# Side-chain recognition at the surface of a DUF2004 protein

The target is a bacterial DUF2004 domain-containing protein.

Target sequence: MKKMEHQYFGQLNLAITDDVEVIWEKEIQGIDTCLWLAKNVEPSTGILDLYAQFLENIDEKIKEARKELIAYLKDDSYYIDFHIEECELEDLPSDITEFVSKMTVTNVSLWIDSEKPHITMDFMIAPDESDEILCVKFGEDAKIIAIDWES

Starting minibinder: MDAETRAKLLQLLRHFYRFVKKRKKKGLSSDSVDEVIKEFLRKYERYRKYFERRGLGEEVVNNLKSIFYYIEQ

Predicted structure:
């Protein structure tokens, strides 16, 4: 069985059989956080160090993500409009900055894939009442490269 | 698998991870893996159809089982 040791992630079992599997998980500040490995991909210490650094700075990364979410919603406010008007959810602010401040980070996923490594951070306004996710994507340099509405 | 199909797979796996974790936190997990996956794919029927049309239905179900077992260990 193939294994790897990392200072932050501990012992990782690399012997996966399906296309993509979780090889590490931890709850960080109430956020379900997981590391995904794709089949036939060999993780480097360099990418694991980058991901560990990302998690050690998670508060700063969340602040960066919220700033980009504000810009995204100023350009396209439909996620807000959908939840207030179509879902008829109560007590949601229409002010964009306030709306983003109330969004919950429900997942952080760190991907080691045959494509370029990337990180997804899932924001949800009402995780108990809506499955609608604004996903903030960080590239291999841990800088934000995209925001996508994933339903 | 092309890039679009792969992106949808990763989205589905993340949805399933969330689905199973939420059930576990609520203490709702006496169901078999097969029952959990059936319930999940009914909720995400558009993804199920997408992968079945591409001949990937069995592979996706196997991947979902692996995630379930990881969380439930």

All structures and binding effects described here are computed predictions, not experimental measurements.

## Helix 1 and the acidic surface

The first mutant combines R18->T and K21->D in binder helix 1. R18 lies against target M124 and forms a salt bridge with D131, while K21 pairs with target E25. The mutant is predicted to bind much worse than the starting design, which remains the current lead. No reliable pose emerges. Removing positive charges and adding a negative one probably suits this acidic surface poorly.

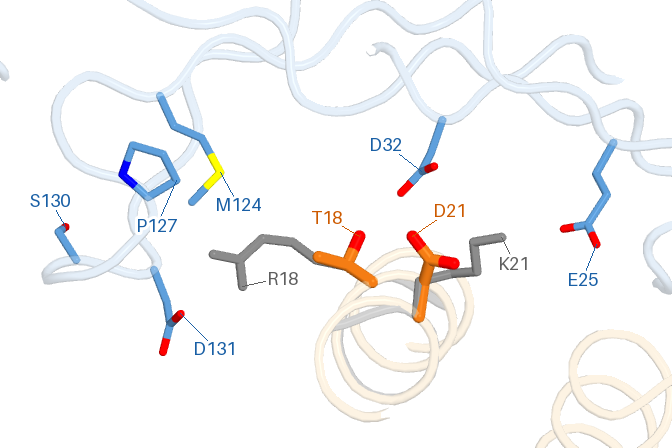
R18->T and K21->D overlaid on the starting pose near target E25, M124 and D131, with old side chains gray, new ones orange and target residues blue. These views use one predicted model apiece and draw its polar contacts as dashes; the text goes by what most predictions agree on, which may be fewer bonds.

## The edge strand and the tryptophans

Y70->R, in helix 4, replaces a ring that covers target V22, I23 and E25 and hydrogen-bonds to the W24 backbone. Predicted binding is about the same, and the edit is not kept. Arginine bonds to the V22 and I23 backbone and pairs with E25, while binder K21 switches from E25 to D32, suggesting an even trade.

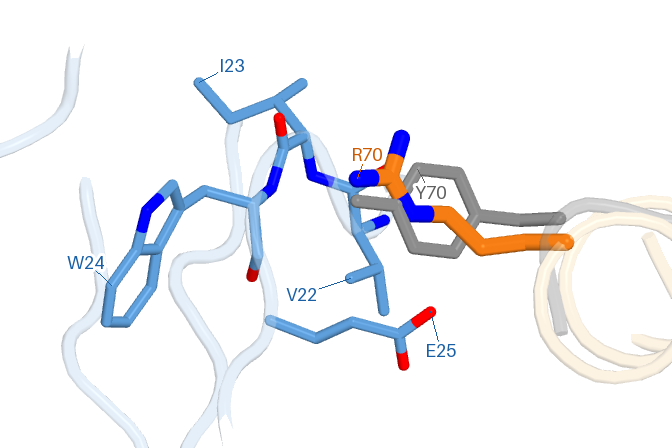
Y70->R beside target V22, I23, W24 and E25.

The next mutant pairs L13->W with S66->M. L13 rests on target V20 and W36, and S66 hydrogen-bonds to D18 and touches E21. It is predicted to bind far more weakly. Tryptophan additionally reaches target W111, but methionine gives up the hydrogen bond, and binder N63 loses its bond to the V20 backbone. Either larger side chain could be disturbing the fit.

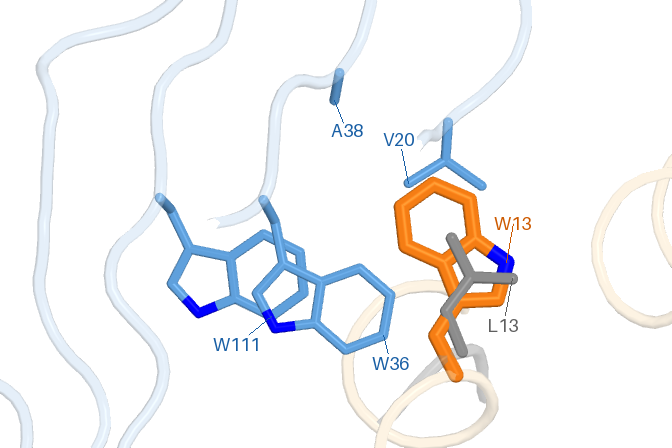
L13->W among target V20, W36 and W111.

L10->K and Y70->F change a leucine touching target V20 and W111 and the tyrosine along V22 to E25. This mutant is predicted to bind better and becomes the current lead, carrying both edits forward. K10 keeps the W111 contact, forms salt bridges with target D113 and E115, and hydrogen-bonds to H118. F70 lies along the strand without the hydroxyl bond. Lysine plausibly suits a site with an aromatic face and an acidic rim, though neither edit is tested alone.

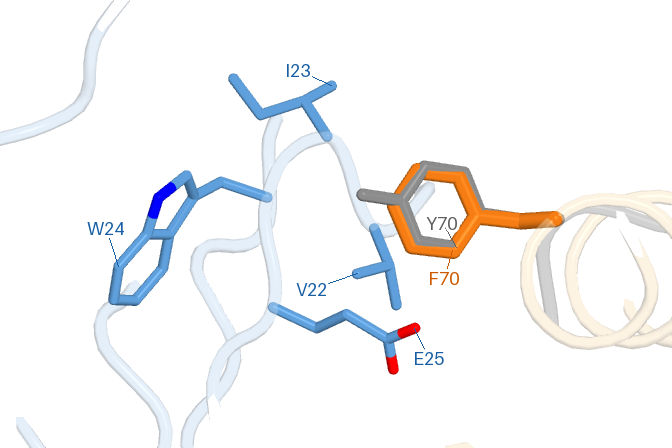
Y70->F along target V22 to E25.

K10->R alters that lysine between target W111, D113 and E115, and R46->Q alters a helix 3 residue that grazes target S151. The pair is predicted to bind about as well as the current lead and is set aside. R10 retains W111, D113 and H118 but loses the E115 bridge, while Q46 bonds to the S151 backbone. Either basic residue seems acceptable at position 10.

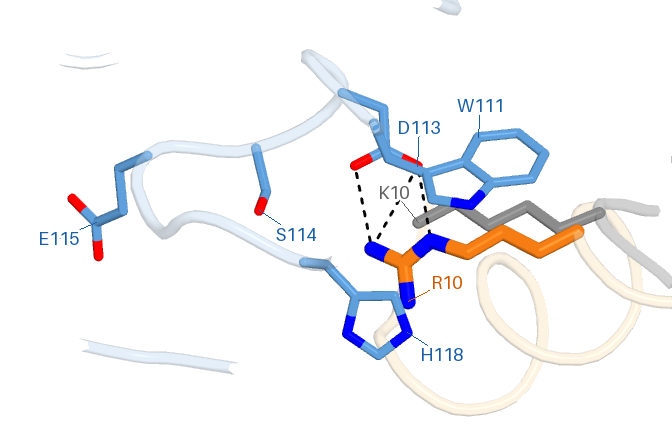
K10->R near target W111, D113, E115 and H118.

L13->F enlarges the leucine on target V20 and W36, while K43->S removes a helix 2 salt bridge to target D131. Predicted affinity is essentially unchanged, so neither is kept. F13 touches the same partners as leucine, and S43 makes no lasting contact. The bridge may be dispensable because binder R18 also pairs with D131.

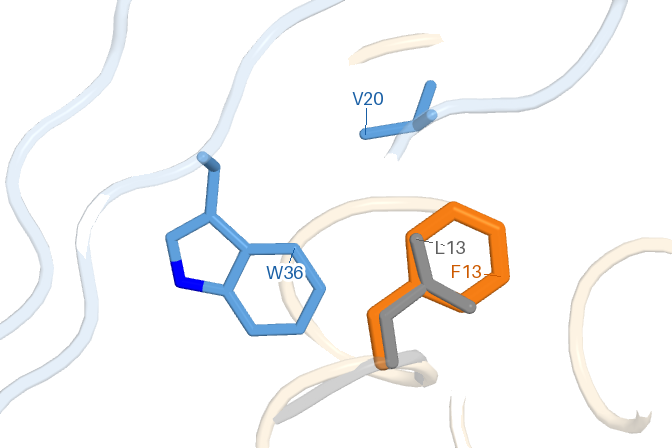
L13->F against target V20 and W36.

R14->L replaces a helix 1 arginine that lies on target W111 and forms salt bridges with D122 and E150. The mutant is predicted to bind similarly, and the current lead stands. Leucine nestles against target W36 and W111, so nonpolar contact may compensate for the lost bridges.

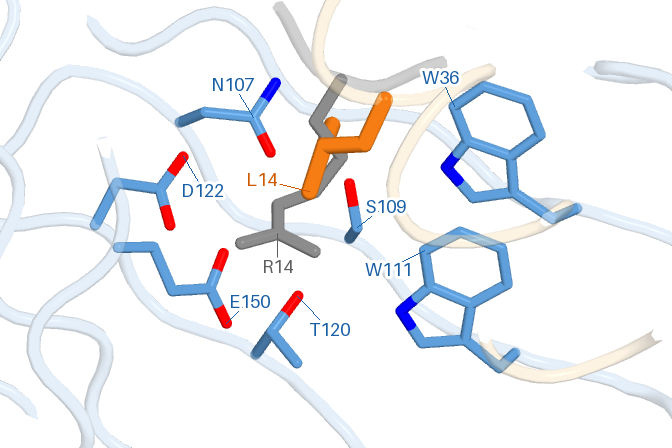
R14->L with target W36, W111, D122 and E150.

R14->F puts a ring in place of the same arginine, again removing its links to target D122 and E150. Here binding is predicted to be much worse. F14 contacts target W36, N107, S109 and W111. Since leucine tolerates losing the bridges, the likelier problem is a bulky, rigid ring pressed against the sheet and its polar side chains.

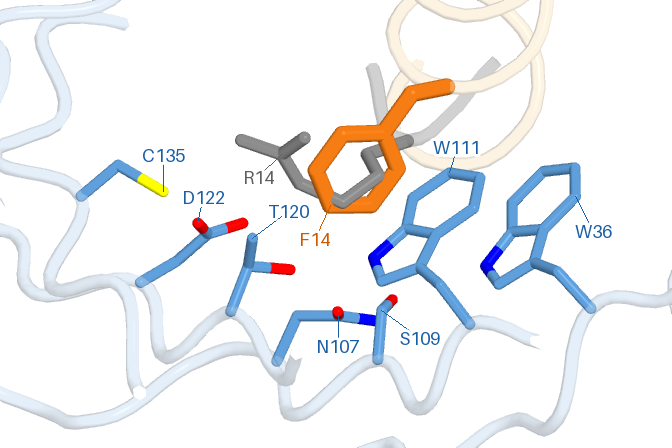
R14->F among target W36, N107, S109 and W111.

## The margins of the interface

L9->I changes a helix 1 residue that only brushes target D19 and V20, and K21->E reverses the charge paired with target E25. This mutant is predicted to bind much more weakly. I9 has no persistent partner, and E21 sits close to target E25 and D32. Repulsion is the likely cause, consistent with the earlier mutant carrying aspartate here, although both include another edit.

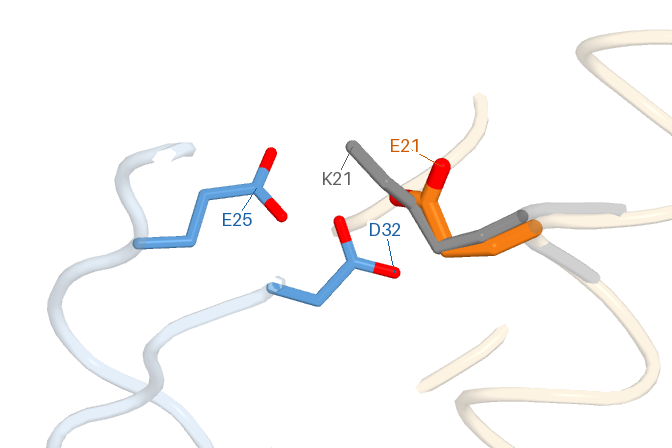
K21->E facing target E25 and D32.

R6->E reverses a helix 1 charge paired with target E115, and Y44->F removes a binder loop hydroxyl bonded to target D131. Little changes in predicted binding, and both are left behind. E6 finds a new partner in target K39, while F44 still touches D131. Access to a lysine may explain why this reversal is tolerated.

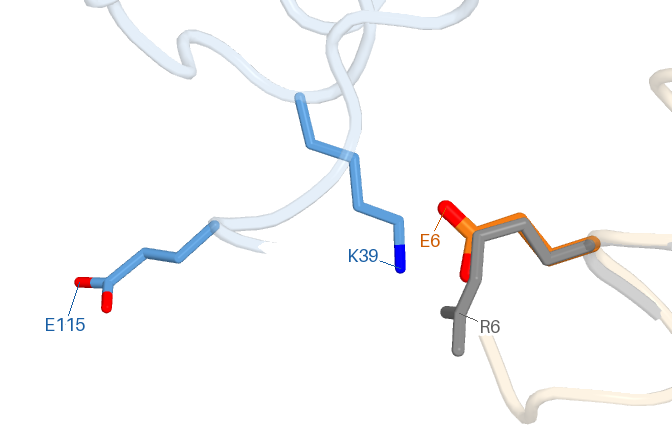
R6->E with target K39 and E115.

F70->L shrinks the ring spanning target V22 to E25. The mutant is predicted to bind comparably and is not adopted. Leucine keeps V22 and E25 but leaves I23 and W24, suggesting that full coverage of this strand is unnecessary.

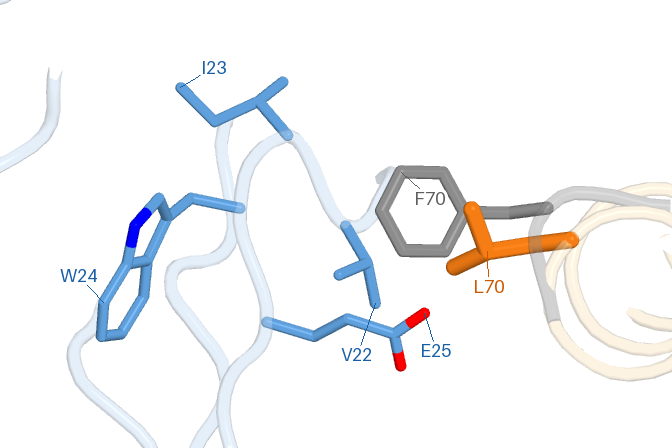
F70->L beside target V22 to E25.

K10->Q neutralizes the lysine bridging to target D113 and E115. Alongside it, Y17->A removes a helix 1 ring that touches target D32 and C34 and hydrogen-bonds to E25. The result is predicted to bind worse. Q10 keeps W111 and hydrogen-bonds to D113, while A17 reaches only W36. Lost charge pairing, lost ring contact or both could account for this.

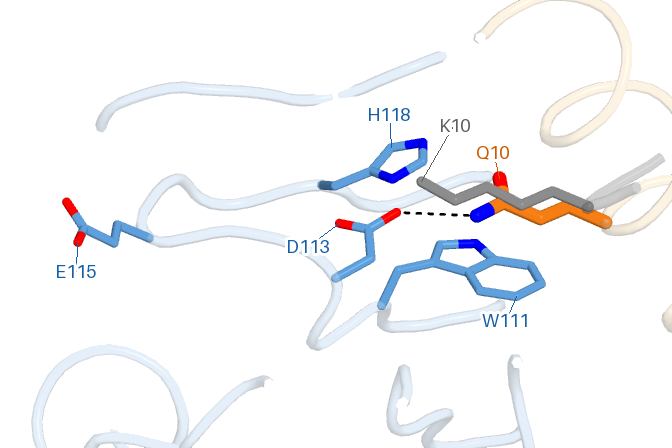
K10->Q near target W111, D113, E115 and H118.

## Helices 2, 3 and 4

K43->R changes the lysine paired with target D131, and I67->L changes a helix 4 residue resting on target W36. Predicted binding holds level, leaving the current lead in place. R43 preserves the bridge, and L67 touches V22 as well as W36, so these conservative swaps appear to do the same jobs.

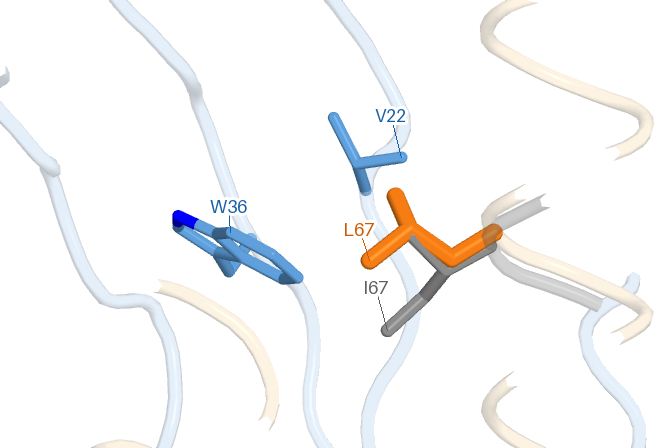
I67->L against target V22 and W36.

N63->R replaces a helix 4 asparagine that touches target D18 and hydrogen-bonds to the V20 backbone. This single edit is predicted to bind far worse. Arginine lies against target D18 and D19 but forms no salt bridge, and the backbone bond disappears. A short, well-placed polar group apparently matters more here than complementary charge.

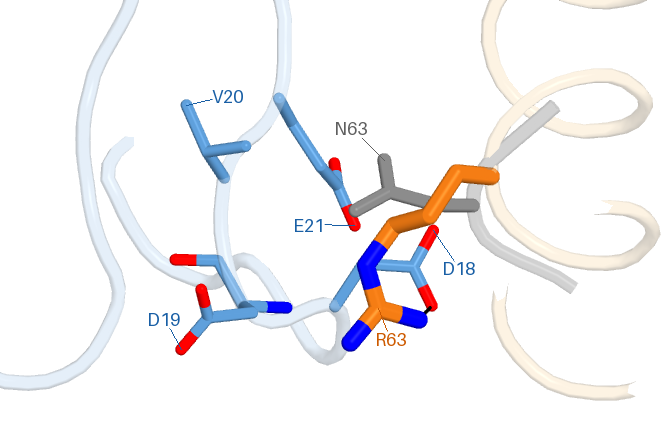
N63->R beside target D18, D19 and V20.

Also in helix 4, E59->H changes a residue with no regular partner, and N62->S changes one that skims target D18. The mutant is predicted to bind neither better nor worse and is not retained. H59 lightly meets D18 and D19, and S62 hydrogen-bonds to D18. These contacts may be too exposed to add much.

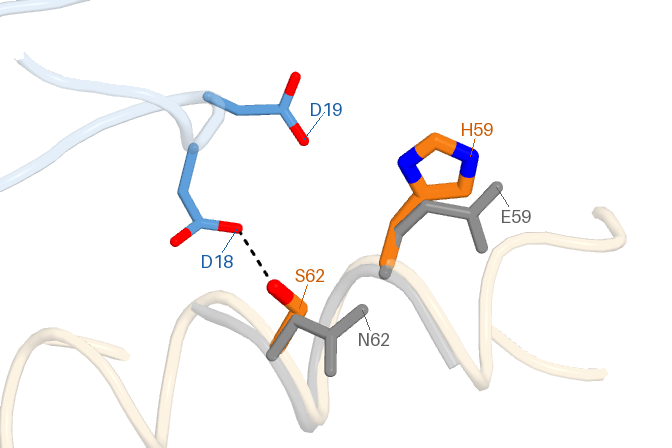
E59->H and N62->S near target D18 and D19.

R46->Y replaces the arginine that grazes target S151. Binding is predicted to stay about the same, and the edit is dropped. Tyrosine makes no sustained contact, which fits a peripheral role for this position.

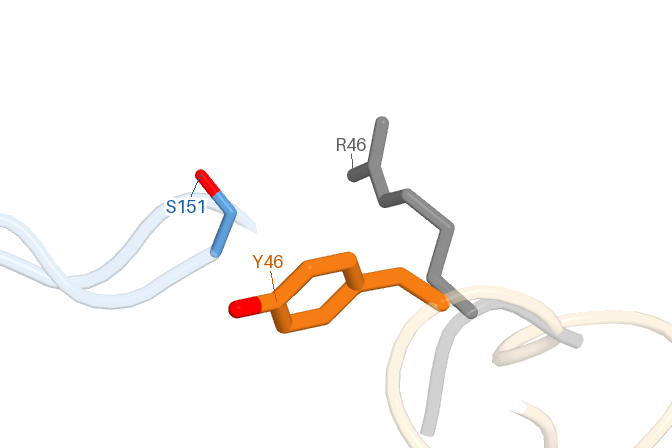
R46->Y near target S151.

## The start of helix 1

L9->M changes the leucine brushing target D19 and V20, while L13->E charges the one seated on V20 and W36. The mutant is predicted to bind much more weakly. M9 has no stable contact, and E13 stays against V20 and W36. Burying a carboxylate on this nonpolar patch is probably costly, though the position 9 edit may contribute.

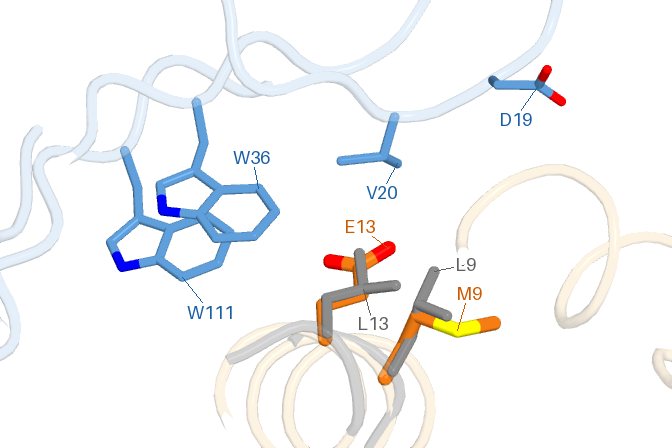
L13->E and L9->M near target D19, V20 and W36.

R6->Y replaces the arginine paired with target E115. This mutant is predicted to bind more tightly and becomes the current lead. Y6 hydrogen-bonds to target D113 and lies against both D113 and E115. Covering this loop with a ring may be worth more than an exposed salt bridge, especially as binder K10 already supplies positive charge.

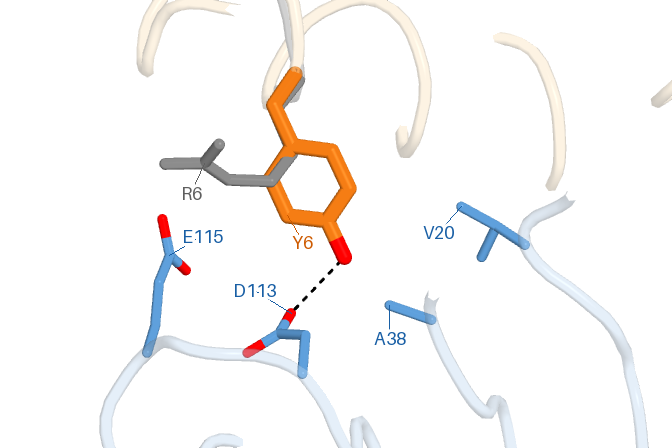
R6->Y beside target D113 and E115.

## What the target wants from a binder

The best design overall carries R6->Y, L10->K and Y70->F. It is predicted to bind better than the starting design, with a confidently modelled interface.

Final sequence: MDAETYAKLKQLLRHFYRFVKKRKKKGLSSDSVDEVIKEFLRKYERYRKYFERRGLGEEVVNNLKSIFYFIEQ

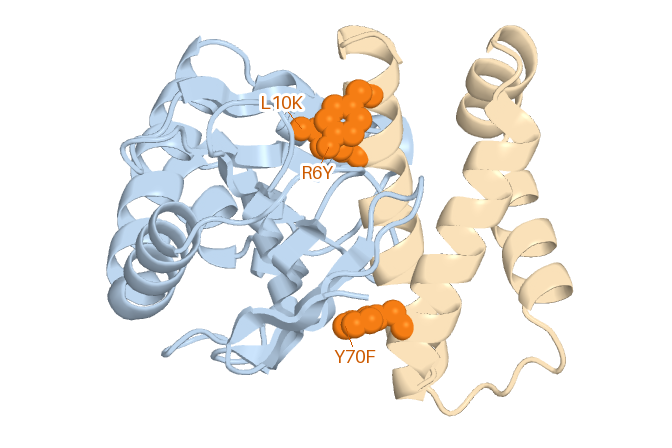
The final complex, with the target pale blue, the binder pale orange and side chains that differ from the start shown as orange spheres.

The predictions favor an interface carried by binder helices 1 and 4, with nonpolar contact on the target's tryptophans and positive charge toward the surrounding acids. In helix 1, they favor tyrosine at 6, lysine or arginine at 10, leucine or phenylalanine at 13, and arginine or leucine at 14. Y17, R18 and K21 appear worth keeping, although each is changed only alongside another edit. In helix 4, they favor asparagine at 63 for its backbone bond, an aliphatic residue at 67, and phenylalanine or leucine at 70. Positions 43, 46, 59 and 62 appear permissive.

The predictions argue most directly against phenylalanine at 14 and arginine at 63. Paired edits also warn against an acid at 13 or 21, and against combining tryptophan at 13 with methionine at 66.